Interviewer: The target is a bacterial GatB/YqeY domain-containing protein: MSLQSKISEDVKNALRNQEKLKLSVLRMLLASIKNRIIELKNKELPDEQIVAVIGSEIKKRRDAVYEFEKVGRQDAADAEKDEISILMDYMPAQLTEDQIISLIDNTISELSIESIKDLGKLMKSLMPKTRGKADGALVSKLVRKKLDNL

The starting minibinder is: MEELRRELRRAYREARRDPEVREILGKSGYFKQRFQVLIADESDSEFVADDLRSLISDLEFLLEKARERRRRR

Predicted complex (target, then binder):
């Protein structure tokens, strides 16, 4: 079963089971998927593209959390975190911080990285290994921390 | 349902006129997407009505806080 088909089935189940938040989140996700399908002139998206759309939806909500917390609206921020949690169920298994650090260390060794001057080279090699599996901001933070301690 | 959609359009327009709230709306595509999806949804279910009310409330709150901050200066 494709990821797009699973999401479509889950919309029907959310409506049947009166899962208000999940239905709201998945309707928005389907709208984003539909827009992407129109751009590519396809009837369906491959799972990799669905994951990319979900990642964008998560980022938008993370940005919203930050803005709501900044203005003291923690209830709204928590609601957005709940929406992120729903979307994460459709993402591939996420790398733990320790796994990201190990990946960075291995890549530094593999490429013989010696200084911050090689930041771009390191990030270019890491990007395909972390896409969809880790928050890009977290990866960048950990990379900079590692290179600063060389 | 048409009254809620009219109210949402008004709230969204008013929020975009405020420079501080417009900046918040612009940093995230989230509010624009919520607005577009809800305005286009023609169903009359209570789930859609609740979503409309929620977005209206969020926009009004952001606007109120921006105006309050300027007065407190």
């Amino acid at each position: 079963m494709s990821l797009q088909s699973k999401i479509s089935e889950d919309v029907k189940n959310a409506l049947r089971n009166q899962e208000k938040l999940k239905l709201s989140v998945l309707r928005m996700l389907l709208a984003s998927i539909k827009n992407r399908i129109i751009e590519l002139k396809n009837k369906e998206l491959p799972d990799e593209q669905i994951v990319a759309v979900i990642g964008s939806e998560i980022k938008k909500r993370r940005d919203a959390v930050y803005e709501f917390e900044k203005v003291g609206r923690q209830d709204a921020a928590d609601a957005e975190k709940d929406e992120i949690s729903i979307l994460m169920d459709y993402m591939p298994a996420q790398l733990t911080e320790d796994q990201i650090i190990s990946l960075i260390d291995n890549t530094i060794s593999e490429l013989s990285i010696e200084s911050i001057k090689d930041l771009g080279k390191l990030m270019k090699s890491l990007m395909p290994k972390t896409r969809g599996k880790a928050d890009g901001a977290l990866v960048s933070k950990l990379v900079r921390k590692k290179l600063d301690n060389l | 349902m048409e009254e809620l959609r009219r109210e949402l359009r008004r709230a969204y327009r008013e929020a975009r006129r405020d420079p501080e709230v417009r900046e918040i709306l612009g940093k995230s595509g989230y509010f624009k997407q919520r607005f577009q999806v809800l305005i286009a949804d023609e169903s009359d279910s209570e789930f859609v009505a609740d979503d409309l009310r929620s977005l209206i409330s969020d926009l009004e709150f952001l606007l109120e806080k921006a105006r309050e901050r300027r007065r407190r200066r």

Designer: Every structure and binding effect we discuss comes from prediction rather than measurement.

Interviewer: The first trial makes binder substitutions Q33→R in helix 3 and D50→L in helix 4. Do they make it stick better?

Designer: The starting design, our parent, has no reliable placement on the target, so neither old residue has assignable contacts. No, predicted binding gets worse. The variant cannot be placed either, leaving the cause unknown.

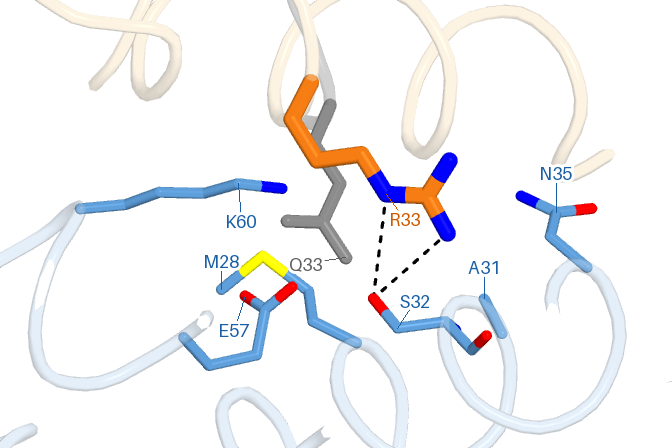
Q33→R with target M28, S32, E57 and K60, showing the old side chain in gray, the new in orange and target residues in blue. Throughout, dashed lines are the polar contacts of just the one model drawn; the text follows the consensus of the predictions, so the two can differ.

Interviewer: Take S28→A in a loop and S57→D in helix 4. Better, worse or a tie?

Designer: Worse, by prediction. Two hydroxyls go and a negative charge arrives, but no dependable contacts connect that chemistry to the loss.

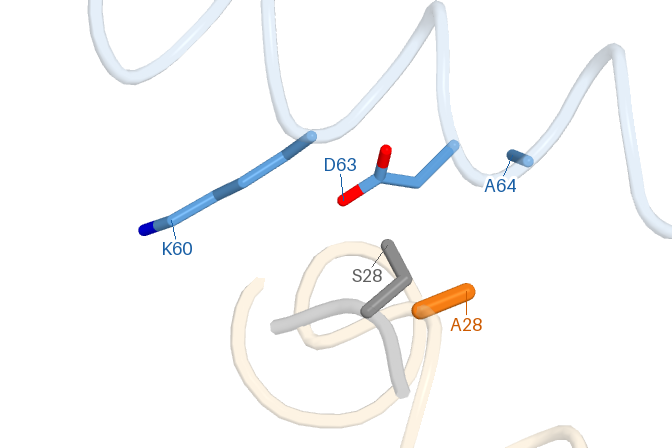
S28→A with target K60, D63 and A64.

Interviewer: Characterise the outcome of F47→T and D50→T, both in helix 4.

Designer: Impaired binding is predicted. Threonine favors helices only weakly, which might contribute, but the binding geometry remains uncertain.

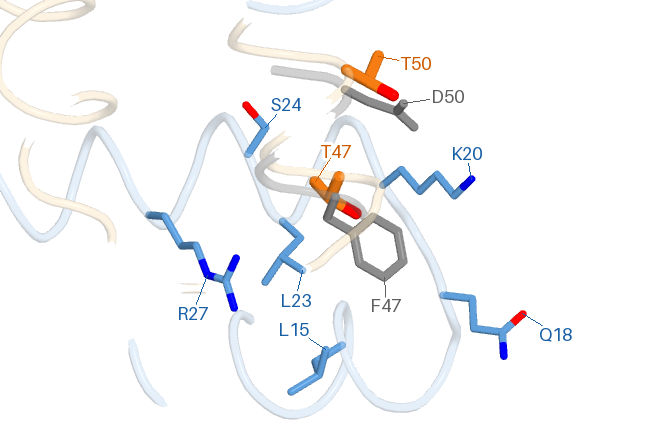
F47→T and D50→T with target L15, Q18, K20 and L23.

Interviewer: Is the variant with M1→V at the N-terminus, I39→M in helix 3 and V48→I in helix 4 stronger than the parent?

Designer: No, it is computed to be about equivalent, so the parent stays. All three positions remain hydrophobic, and the placement remains unresolved.

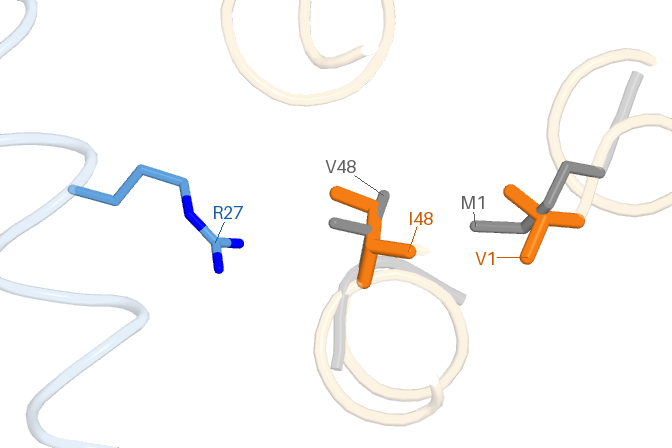
V48→I and M1→V with target R27.

Interviewer: Do D41→S in a loop and F61→R in helix 4 improve binding?

Designer: No, they worsen modelled binding. Both make the net charge more positive, but without a trustworthy complex I cannot say whether that matters.

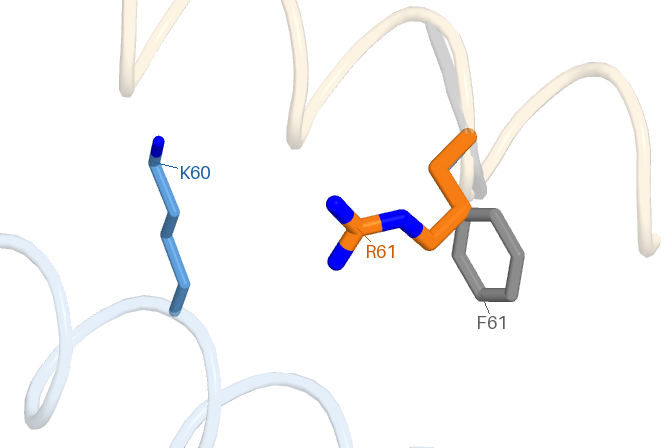
F61→R with target K60, the parent overlaid on the variant's pose.

Interviewer: How would you tag F61→L with R69→Y, both in helix 4?

Designer: A predicted tie, so neither is kept. Leucine preserves hydrophobic character at 61, though its partners are undetermined.

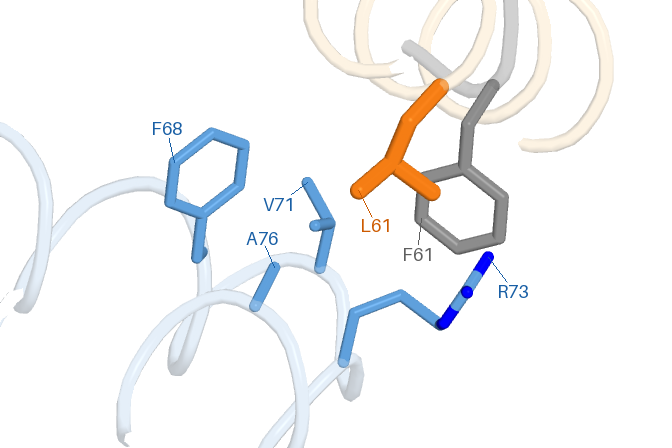
F61→L with target F68, V71 and R73.

Interviewer: What is the outcome of Q33→N in helix 3 and L62→I in helix 4?

Designer: Impaired binding, in the prediction. One side chain shortens and the other moves its branch point, with no reliable contacts to explain the result.

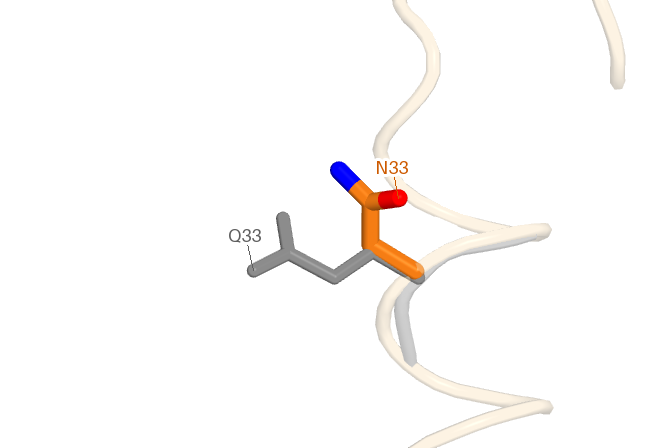
Q33→N, the parent overlaid on the variant's pose, with no target residue near enough to draw.

Interviewer: Does loop substitution D41→S, with D50→E and F61→M in helix 4, give a stronger binder?

Designer: No, it is expected to be weaker, again without a settled placement. D41→S appears in two losing combinations, but never alone. The starting design remains the parent.

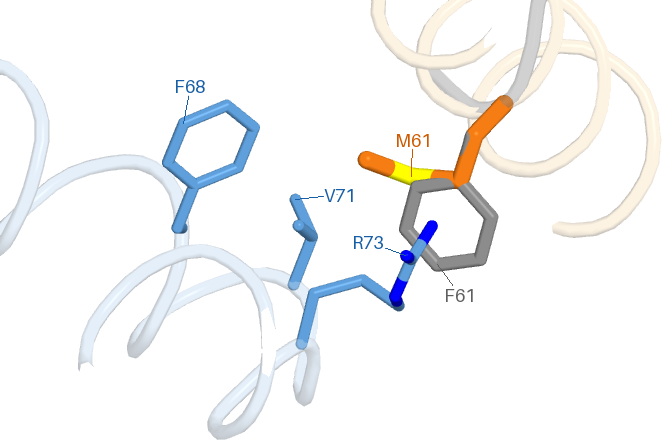
F61→M with target F68, V71 and R73.

Interviewer: Do K27→R in helix 2 and S45→D in a loop make the binder stick better?

Designer: Yes, predicted binding improves greatly, and both enter the parent. There is now a credible complex. Binder R27 forms a salt bridge with target E67, despite the nearby positive charge of target K70, while binder D45 pairs with the target's own R27. These charge pairs plausibly anchor the binder at separate points, though I cannot divide the credit.

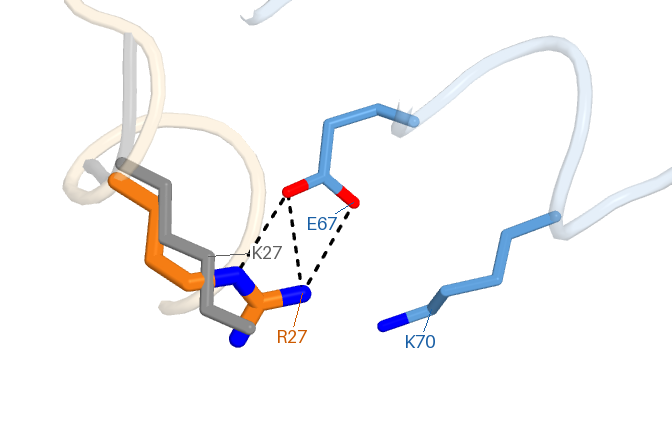
K27→R with target E67 and K70.

Interviewer: Next come A11→V in helix 1 and S43→E in a loop. A11 has no persistent target contact, and S43 only grazes target R27. Better, worse or a tie?

Designer: Better, as modelled, and both carry forward. V11 still lacks a steady partner and E43 still only grazes target R27, so the contacts do not explain the gain.

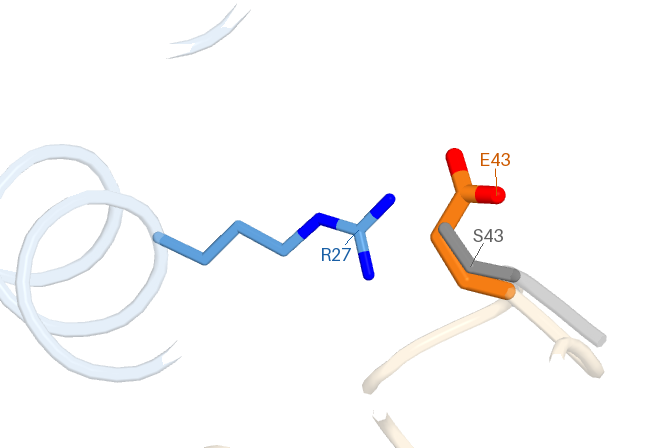
S43→E with target R27.

Interviewer: Consider F61→Y and R71→A in helix 4. Binder F61 rests against target V71 and R73, while binder R71 has no lasting target contact. Characterise the outcome.

Designer: Predicted binding is essentially unchanged, and the parent stays. Y61 keeps that packing and adds a hydrogen bond to the backbone of target V71; A71 remains unengaged. The new bond may merely repay the cost of taking those polar groups out of water.

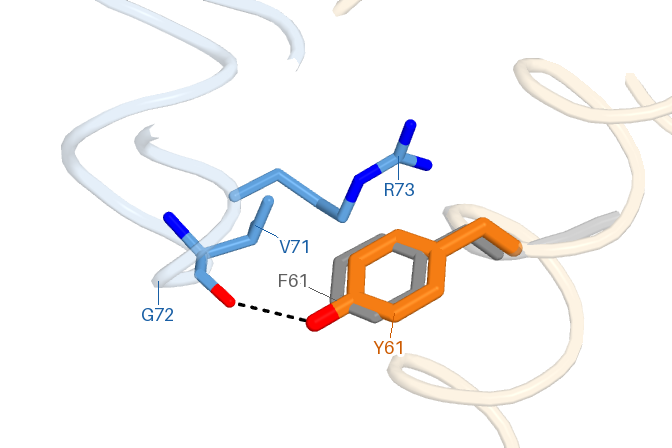
F61→Y with target V71, G72 and R73.

Interviewer: Binder Y30 in helix 3 lies against target K60, R61, A64 and E80, hydrogen-bonding to E80. Binder L62 in helix 4 contacts target V71. Is the Y30→Q, L62→E variant stronger?

Designer: No, it is predicted to be far weaker, and its placement becomes unreliable. Replacing an aromatic ring and a hydrophobic side chain with polar groups probably removes useful packing, though either substitution could dominate.

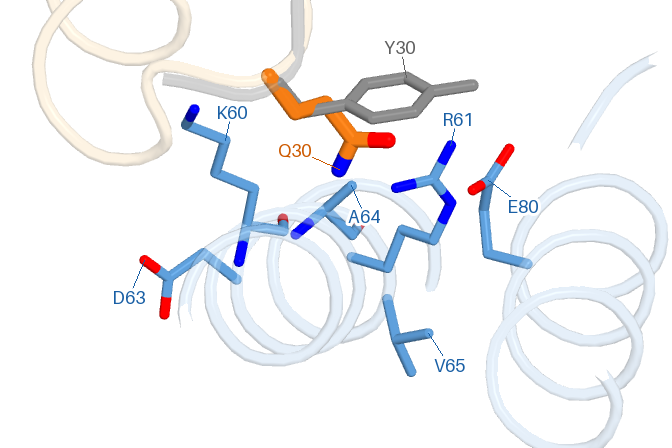
Y30→Q overlaid on the parent's pose, with target K60, R61, A64 and E80.

Interviewer: Now take R27→M, Q33→Y and F47→W. Binder R27 pairs with target E67. Q33 contacts target M28 and K60 and hydrogen-bonds to S32 and E57. F47 nestles against target L15, Q18, K20 and L23. Does binding improve?

Designer: No, computed binding is much worse, with no dependable complex. Methionine cannot keep the salt bridge, tyrosine may disrupt glutamine's hydrogen bonds, and tryptophan may crowd its site. Any of these could be responsible.

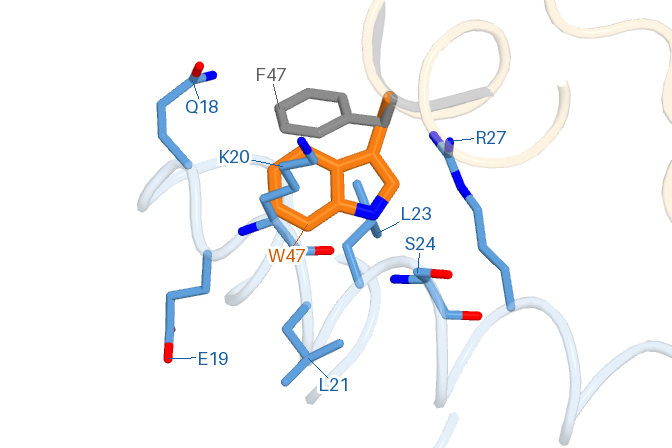
F47→W overlaid on the parent's pose, with target Q18, K20, L23 and S24.

Interviewer: G29 in helix 3 just brushes target K60, as S57 in helix 4 does target R73. How would you tag G29→P with S57→D?

Designer: Worse, according to the prediction. P29 packs against target K60, but D57 forms no salt bridge with R73, still only skimming it. Binder Y30 gains contact with target M28 and a hydrogen bond to E83, while binder S28 and V37 lose their packing against target D63 and M28, respectively. Rigid proline may shift helix 3 unfavorably, although S57→D was also part of an earlier loss.

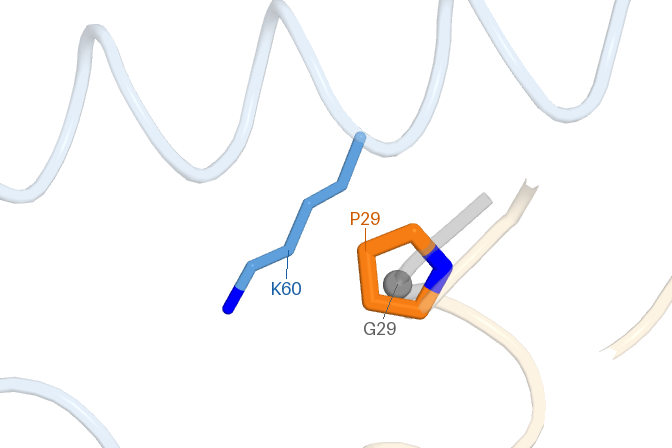
G29→P with target K60.

Interviewer: Take Y30→I, D50→S and L62→F. Y30 contacts target K60, R61, A64 and E80; D50 packs and forms a salt bridge with target K20; L62 touches target V71. What is the outcome?

Designer: Greatly improved predicted binding, and all three join the parent. I30 retains packing against target K60 and R61, S50 hydrogen-bonds to target K20, and F62 meets target F68. Binder S28 and F31 also gain contact with target A64, and Q33 gains a hydrogen bond to target K60. The smaller isoleucine may let its neighbors settle closer while phenylalanine supplies aromatic packing, but no substitution is isolated.

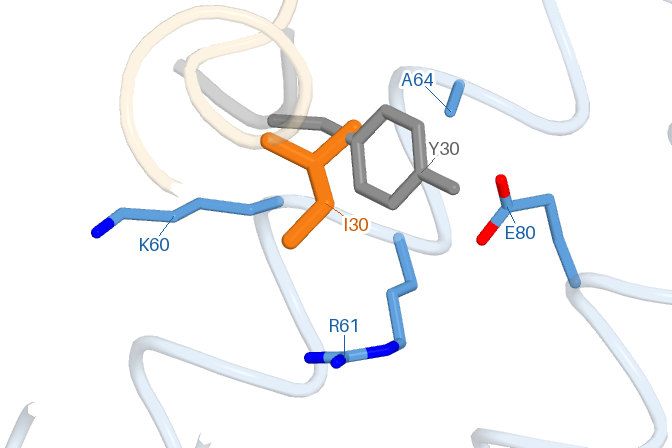
Y30→I with target K60, R61, A64 and E80.

Interviewer: Binder R27 now both packs against and pairs with target E67, and F62 rests on target F68. Is the R27→L, F62→Y variant stronger than the parent?

Designer: No, it is modelled as far weaker. L27 and Y62 keep those packing partners, but the salt bridge disappears. Binder I24 loses contact with target E67, and S28 loses both its packing against target D63 and its hydrogen bond to the K60 backbone, although E43 gains packing against target R27. The missing charge pair is a plausible cause, but tyrosine's hydroxyl could also be poorly accommodated.

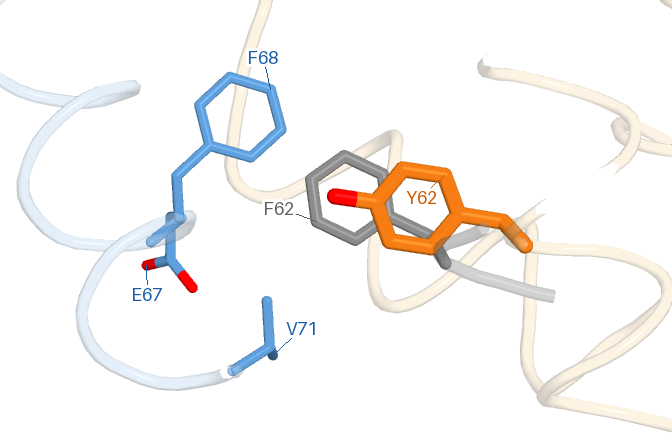
F62→Y with target E67, F68 and V71.

Interviewer: Which design is best overall?

Designer: The one carrying A11→V, K27→R, Y30→I, S43→E, S45→D, D50→S and L62→F. It has a confidently modelled interface and is predicted to bind far better than the start.

Its sequence is: MEELRRELRRVYREARRDPEVREILGRSGIFKQRFQVLIADEEDDEFVASDLRSLISDLEFFLEKARERRRRR

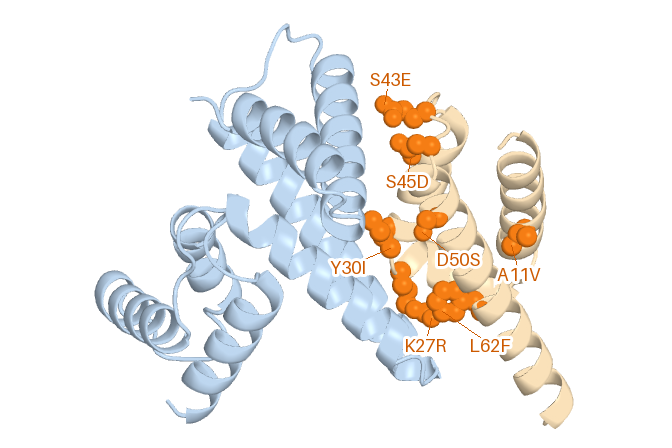
The final complex, with the target pale blue, the binder pale orange and side chains that differ from the start as orange spheres.

Interviewer: What does this target want from a binder?

Designer: The predictions favor complementary charges around hydrophobic packing. Arginine at binder position 27 faces target E67, and aspartate at 45 faces target R27. Binder R34 also pairs with target E80 and E83, and D58 with target R73, though neither is varied here.

For packing, they favor isoleucine at 30 against target K60 and R61, phenylalanine at 47 against the patch around target L15 and L23, and phenylalanine at 62 against target F68, which binder F31 also touches. Position 61 accepts phenylalanine or tyrosine. Hydrogen bonds come from neutral polar residues S28, Q33 and S50, along with D51, which reaches target S24.

The predictions disfavor combinations that put a hydrophobic residue at 27, glutamine at 30 with glutamate at 62, bulkier side chains at 33 and 47, or proline at 29 with aspartate at 57. Because the substitutions come in groups, each single-position preference remains an inference.